Interviewer: The starting design is a nanobody against a Verrucomicrobiaceae protein containing a co-chaperone DjlA N-terminal domain.

The target is: MTDHLASALLAAVSYIERRDVSEEIADEDVRVLEEIFHHLHLCSEAERECIRECARIVATQVTDARHRQSLSAVIENLDP

The binder is: EVQLVESGGGLVQAGGSLRLSCVASGITGGIYWMAWYRQPPGNERDWVATIILSKTRYADSVKGRFTVSRDNAKNTLYLQMNSLEPEDTATYYCWDLWRQIWGQGTLVTVSS

This is the structural model for those sequences.
């Protein structure tokens, strides 16, 4: 069963991480990502595993290197 | 065990440049979500810069003078510091945002 909440989160995070924008917009993007990562750090292990599993599934479907790198970062940095 | 080790600190004259390195060891993945902080003598640790994948953010006091970068092949984070001022004197620490681990710090002294 696919967790649609985790999938939606990953789509948003990966999009923000990968987009090329002006320096001013990139500064705000990083601020937003820092806040998201803070909350993800506070998640339960079950919640983190759900996000990792969704990231693994999406990673089998993407061919873009930057997209794959973004998903790998989520998987690797959510490890204990 | 994951460890972060900073290097490249030293004594430099005002207006000079210095490049700091932070090498991560004991990791199975990359260092994608990283930051630099600094602690001036007798003060609290202040945020300097953050890098998340390809995006960077800088404290106003260092914008245009400092550049953070990453070499994933070497699991190394860099901080290029240009146009250094005496106010930049501090111990510089790298920080892994997700794993929440600090490096040991490297001292930078900027003389007038």
């Amino acid at each position: 069963m696919t967790d649609h909440l985790a999938s939606a989160l990953l789509a948003a995070v990966s999009y923000i991480e990968r987009r090329d924008v002006s320096e001013e917009i990139a500064d705000e993007d990083v601020r937003v990502l820092e806040e998201i990562f803070h909350h993800l750090h506070l998640c339960s292990e079950a919640e983190r595993e759900c996000i990792r599993e969704c990231a693994r599934i999406v990673a089998t479907q993407v061919t873009d290197a930057r997209h794959r790198q973004s998903l790998s970062a989520v998987i690797e940095n959510l490890d204990p | 065990e994951v460890q972060l080790v900073e290097s490249g600190g030293g004594l430099v004259q005002a207006g000079g440049s210095l490049r700091l390195s932070c090498v991560a060891s004991g990791i199975t993945g990359g260092i994608y979500w990283m930051a630099w902080y600094r602690q001036p003598p007798g003060n609290e640790r202040d945020w300097v810069a953050t890098i998340i994948l390809s995006k960077t953010r800088y404290a106003d006091s260092v914008k245009g003078r400092f550049t953070v970068s990453r070499d994933n092949a070497k699991n190394t984070l860099y901080l290029q510091m240009n146009s250094l001022e005496p106010e930049d004197t501090a111990t510089y620490y790298c920080w892994d945002l997700w794993r929440q681990i600090w490096g040991q710090g490297t001292l930078v002294t900027v003389s007038s």

How does it sit?

Designer: All structures and binding outcomes here are computer predictions, not measurements. Numbering is sequential along each chain. In the binder's CDR2 loop, Ile52 rests against target Val30, Leu33 and Phe37, while Lys55 pairs with target Asp29. Trp33 in CDR1 also meets target Phe37, and Trp98 in CDR3 lies against target Phe37, Leu40, His41 and Leu78. This is our template, which a variant replaces only by improving on it.

Interviewer: What happens with Ile52 to Phe and Lys55 to Arg?

Designer: Predicted affinity decreases sharply. No reliable pose emerges, so the new contacts are unknown. The larger side chains may fit poorly around target Leu33 and Asp29.

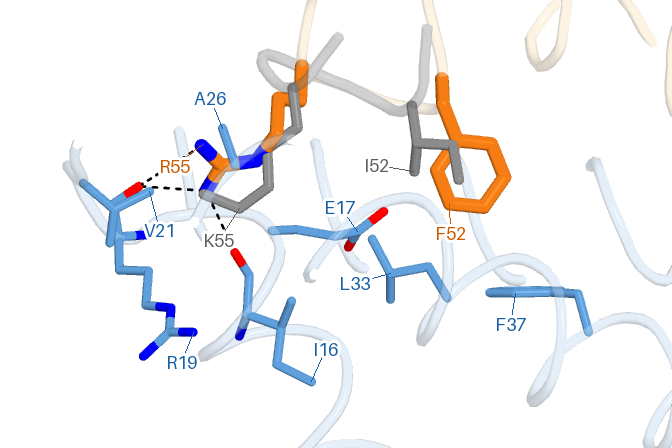
Ile52 to Phe and Lys55 to Arg, old side chains gray and new orange, with target residues including Glu17, Leu33 and Phe37 in blue. These views use one predicted model apiece and draw its polar contacts as dashes; the text follows the consensus of the predictions, so the two can differ.

Interviewer: And Met34 to Arg?

Designer: The modelled interaction gets much stronger, and this becomes the template. Neither side chain holds a steady target contact, so the effect is presumably indirect. Next door, binder Trp33 switches its hydrogen bond from target Glu17 to Glu34.

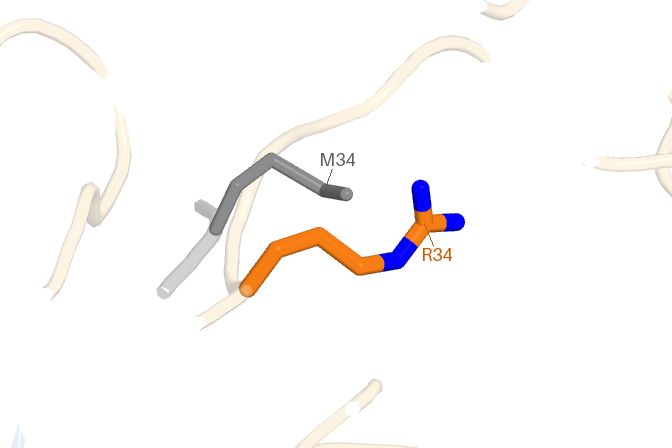
Met34 to Arg, with no target residue near enough to draw.

Interviewer: Leu53 to Glu with Arg99 to Gln?

Designer: That is predicted to be very damaging. Leucine's packing against target Phe37, Ala73 and Val74 gives way to a negative charge beside target Glu17. Repulsion and lost nonpolar contact probably outweigh the glutamine's new hydrogen bonds to the target backbone.

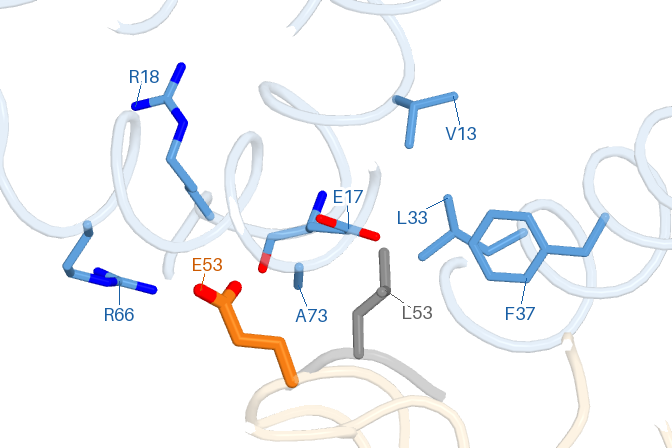
Leu53 to Glu near target Glu17, Phe37 and Ala73.

Interviewer: What about Ile52 to Lys and Lys55 to Asn?

Designer: They are predicted to weaken binding greatly, leaving no trustworthy pose. Plausibly, lysine suits the nonpolar patch at target Val30, Leu33 and Phe37 poorly, and neutral asparagine cannot replace the salt bridge to target Asp29.

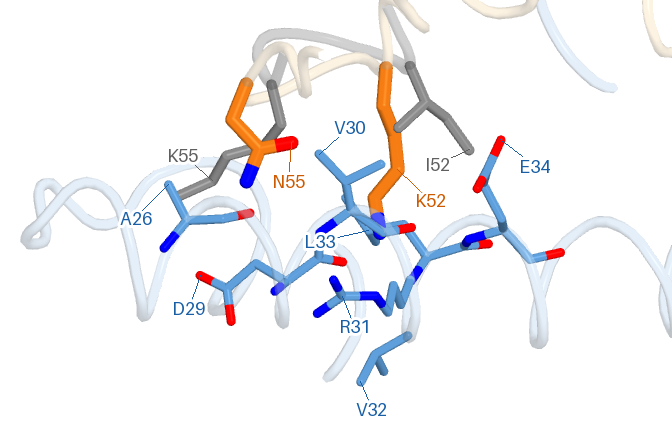
Ile52 to Lys and Lys55 to Asn, overlaid on the earlier pose near target Asp29, Val30 and Leu33.

Interviewer: Ser54 to Thr and Arg57 to Tyr?

Designer: Predicted affinity decreases steeply. Serine's hydrogen bonds to target Glu17 disappear, and position 57 leaves target Asp27, Val30 and Arg31 for Glu23 and Ala26. The binder shifts, and either substitution could be responsible.

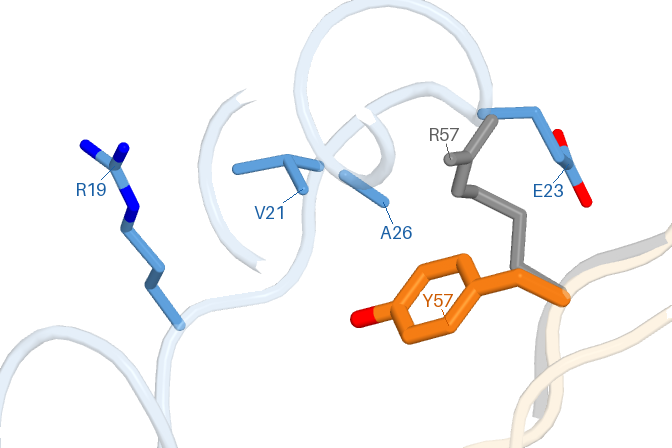
Arg57 to Tyr near target Glu23 and Ala26, with the old binder overlaid on the new pose.

Interviewer: And Trp98 to Phe?

Designer: This is predicted to be highly deleterious. Phenylalanine keeps much of the packing but loses target Phe37 and the hydrogen bonds to the backbone of target Asn77 and Asp79. Tryptophan's larger ring system and its NH donor both seem useful.

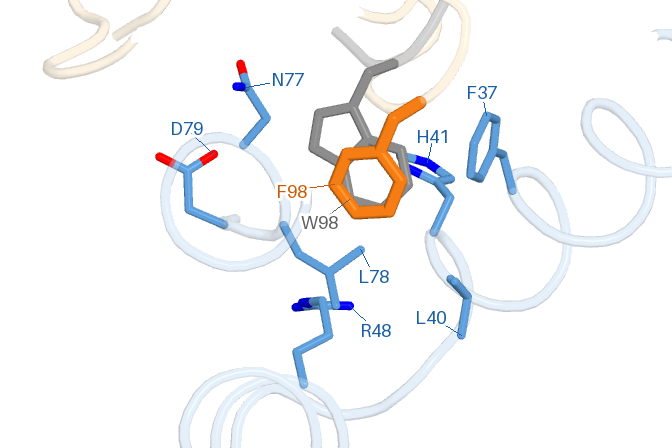
Trp98 to Phe among target Phe37, His41, Asn77 and Asp79.

Interviewer: How about Ile31 to Asn and Leu97 to Pro?

Designer: The pair is predicted to be beneficial and joins the template. Leucine only grazes target Glu34, and neither new residue makes a lasting contact. Binder Trp33 gains a backbone hydrogen bond to target Asn77, so the loops may settle differently, though neither substitution can be credited alone.

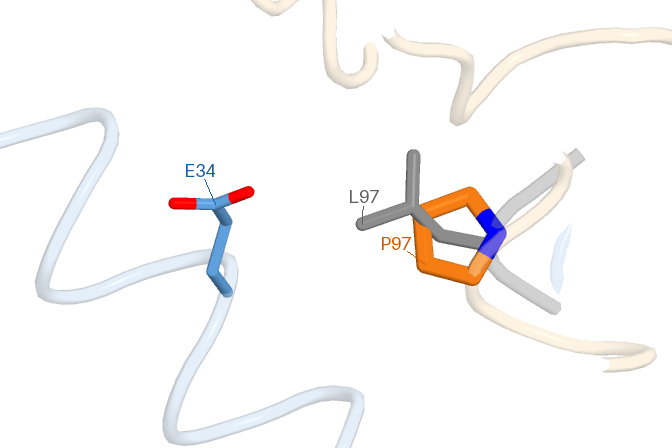
Leu97 to Pro beside target Glu34.

Interviewer: Thr50 to Ile with Ser54 to Ala?

Designer: The modelled interaction gets weaker. Position 50 trades target Val30 for Glu34. Alanine keeps a backbone hydrogen bond to target Glu17 but lacks serine's hydroxyl, whose lost bonds may explain the decline.

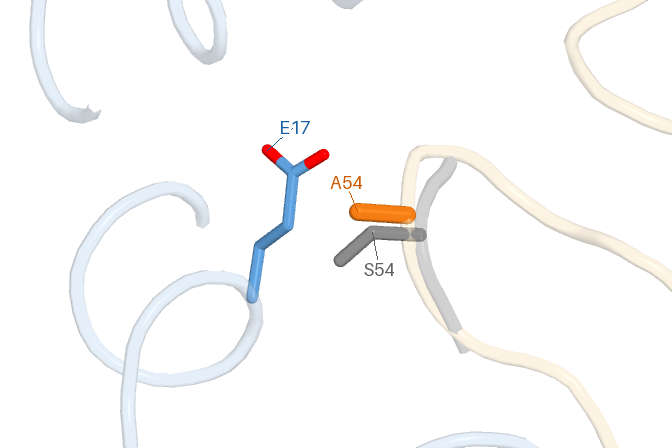
Ser54 to Ala beside target Glu17.

Interviewer: Lys55 to His together with Trp98 to Phe?

Designer: This step is predicted to be very damaging. Histidine loses lysine's salt bridge to target Asp29 and its hydrogen bonds to the backbone of target Ile16 and Arg19. Phenylalanine retains only target His41, so both loops give up contacts.

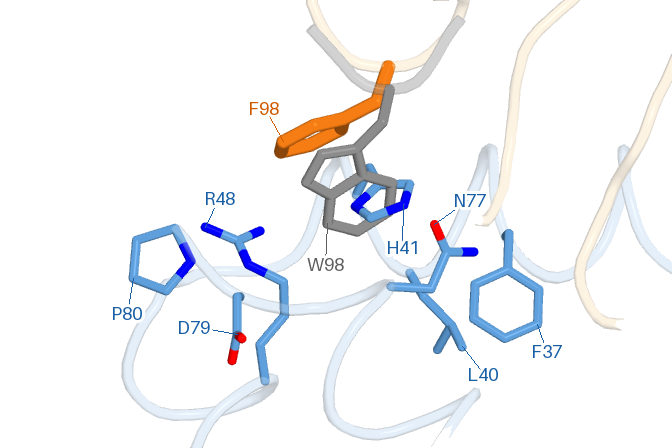
Trp98 to Phe near target Phe37, Leu40 and His41.

Interviewer: What do Thr28 to Lys and Gly29 to Ser do?

Designer: Predicted affinity increases, and both enter the template. Where threonine has no stable contact, lysine forms a salt bridge with target Asp79. Serine just brushes target Glu76, while the backbone of binder Asn31 gains hydrogen bonds to target Glu76 and Asn77. The charge pair is a plausible contributor, but is not tested alone.

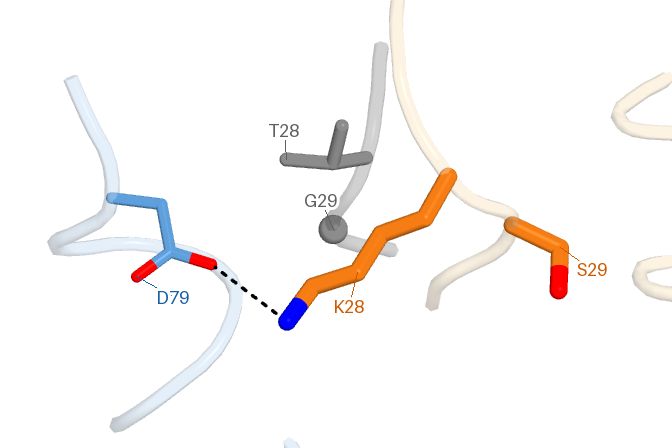
Thr28 to Lys and Gly29 to Ser near target Asp79, with the old binder overlaid on the new pose.

Interviewer: Gly30 to Arg and Ser54 to His?

Designer: They are predicted to weaken binding. Arginine engages target Glu76 more than glycine does, but binder Asn31 loses its backbone bonds. Histidine preserves only part of serine's bonding to target Glu17. Either loss could matter.

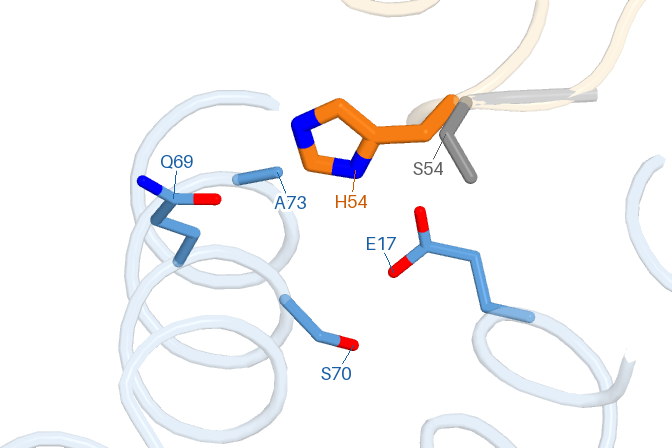
Ser54 to His near target Glu17, Gln69 and Ser70.

Interviewer: Tyr32 to Asn with Arg99 to Ile?

Designer: That is predicted to be deleterious. Asparagine replaces tyrosine's packing on target Glu76 with hydrogen bonds there and at Asn77. Isoleucine's side chain cannot reproduce arginine's bonds to the backbone of target Asp79 and Pro80, which may cost more.

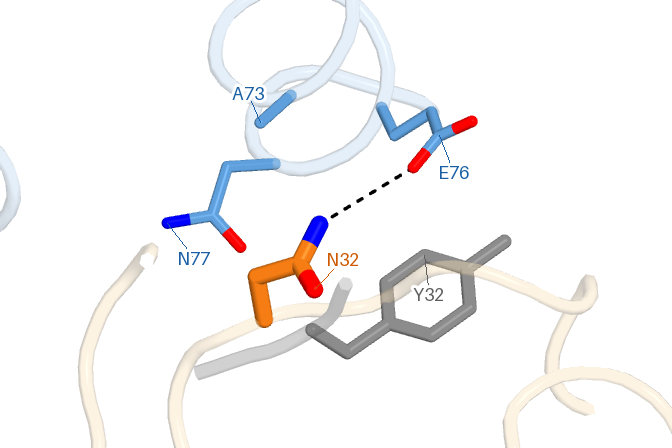
Tyr32 to Asn near target Ala73, Glu76 and Asn77.

Interviewer: And Trp33 to Asn with Ile52 to Trp?

Designer: The modelled interaction gets far weaker. Asparagine bonds to target Asn77 but gives up target Glu34 and Phe37. The new tryptophan touches the same residues as isoleucine, yet binder Leu53 loses target Phe37 and Val74, perhaps through crowding.

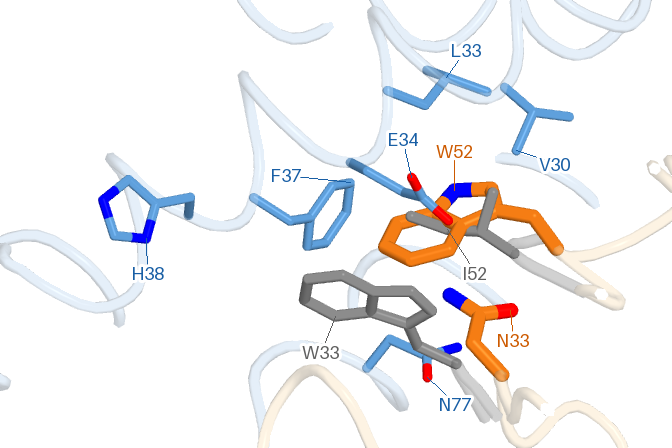
Trp33 to Asn and Ile52 to Trp near target Glu34, Phe37 and Asn77.

Interviewer: Tyr32 to Leu and Lys55 to Tyr?

Designer: Predicted affinity decreases greatly. Leucine adds packing on target Ala73 and Asn77, and the new tyrosine hydrogen-bonds to target Asp29. But the salt bridge is gone, suggesting that extra packing cannot replace lysine's charge.

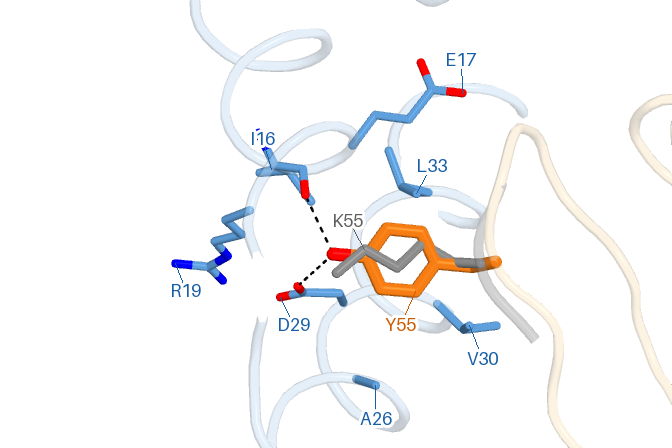
Lys55 to Tyr among target Ile16, Arg19 and Asp29.

Interviewer: What about Trp98 to Tyr and Arg99 to Ser?

Designer: They are predicted to weaken binding severely. Of tryptophan's partners, tyrosine keeps just target His41, and serine loses arginine's hold on the target backbone. An aromatic ring alone again seems insufficient at position 98.

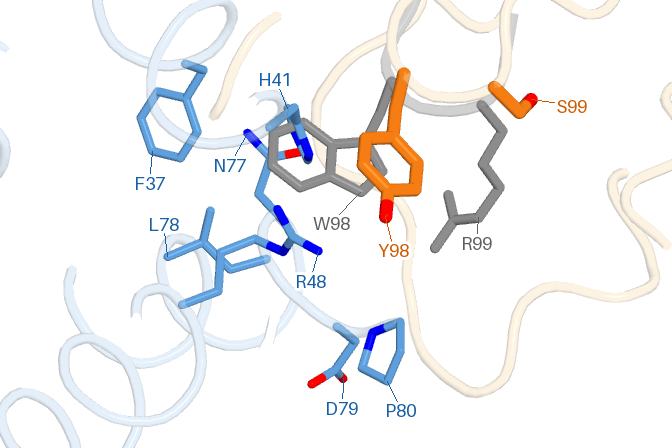
Trp98 to Tyr and Arg99 to Ser near target His41, Asp79 and Pro80.

Interviewer: Leu53 to Glu with Arg57 to Glu?

Designer: This step is predicted to be strongly deleterious. Position 57 now forms a salt bridge with target Arg31, but sits near target Glu34, and the pose moves. Position 53 again exchanges nonpolar packing for likely repulsion from target Glu17.

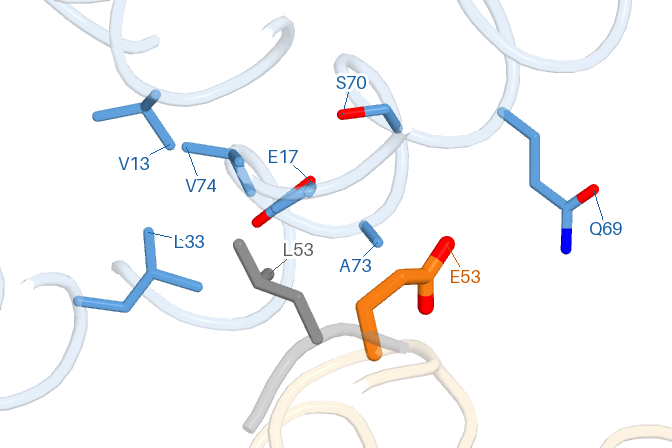
Leu53 to Glu near target Glu17, Leu33 and Val74.

Interviewer: Gly30 to Ser and Leu53 to Met?

Designer: Predicted affinity decreases. Serine adds hydrogen bonds to target Glu76, while methionine reaches target Val13 but loses Leu33 and Val74. Branched leucine may fit better, though the contacts do not settle the cause.

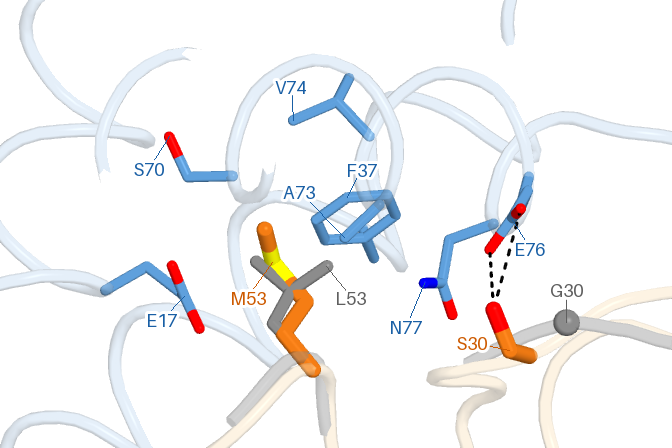
Gly30 to Ser and Leu53 to Met near target Phe37, Val74 and Glu76.

Interviewer: And Thr50 to Phe with Trp98 to Ser?

Designer: The modelled interaction gets much weaker. Position 50 moves from target Val30 to Glu34. Small serine touches only target His41, and losing tryptophan's broad packing is probably a major cost.

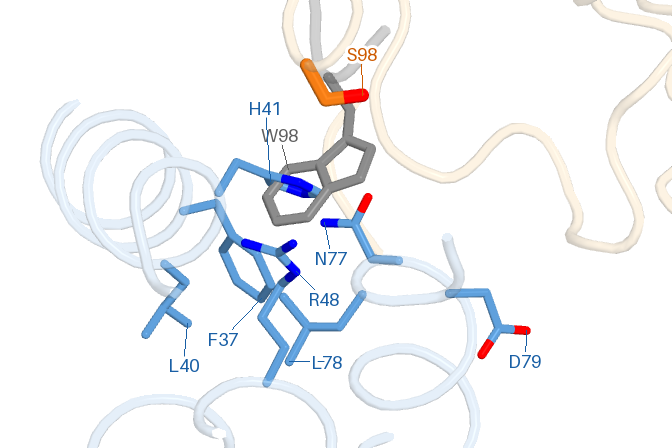
Trp98 to Ser near target Phe37, Leu40, His41 and Leu78.

Interviewer: Which design comes out best?

Designer: The one carrying Thr28 to Lys, Gly29 to Ser, Ile31 to Asn, Met34 to Arg and Leu97 to Pro. Its interface is confidently modelled, and its predicted binding is far stronger than at the start.

Its sequence is: EVQLVESGGGLVQAGGSLRLSCVASGIKSGNYWRAWYRQPPGNERDWVATIILSKTRYADSVKGRFTVSRDNAKNTLYLQMNSLEPEDTATYYCWDPWRQIWGQGTLVTVSS

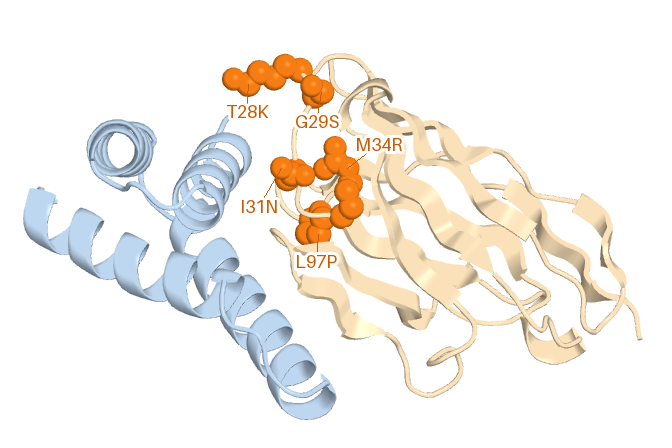
The final complex, target pale blue and binder pale orange, with side chains that differ from the start as orange spheres.

Interviewer: So what does this target want from a binder?

Designer: The predictions favor a nonpolar core around target Phe37, made of binder Trp33 and Trp98 with the branched Ile52 and Leu53. Around it they favor polar anchors: a small hydroxyl at binder 54 for target Glu17, lysine at 55 for target Asp29, and arginine at 99 for the target's terminal backbone.

The predicted gains lie outside that core: arginine at binder 34, Asn31 with Pro97, and Ser29 with a Lys28 that reaches target Asp79. The predictions argue against shrinking Trp98, putting an acid at 53, replacing Lys55, or adding bulk or charge at 52. Only Met34 to Arg and Trp98 to Phe are assessed alone, so the other preferences are inferred from paired substitutions.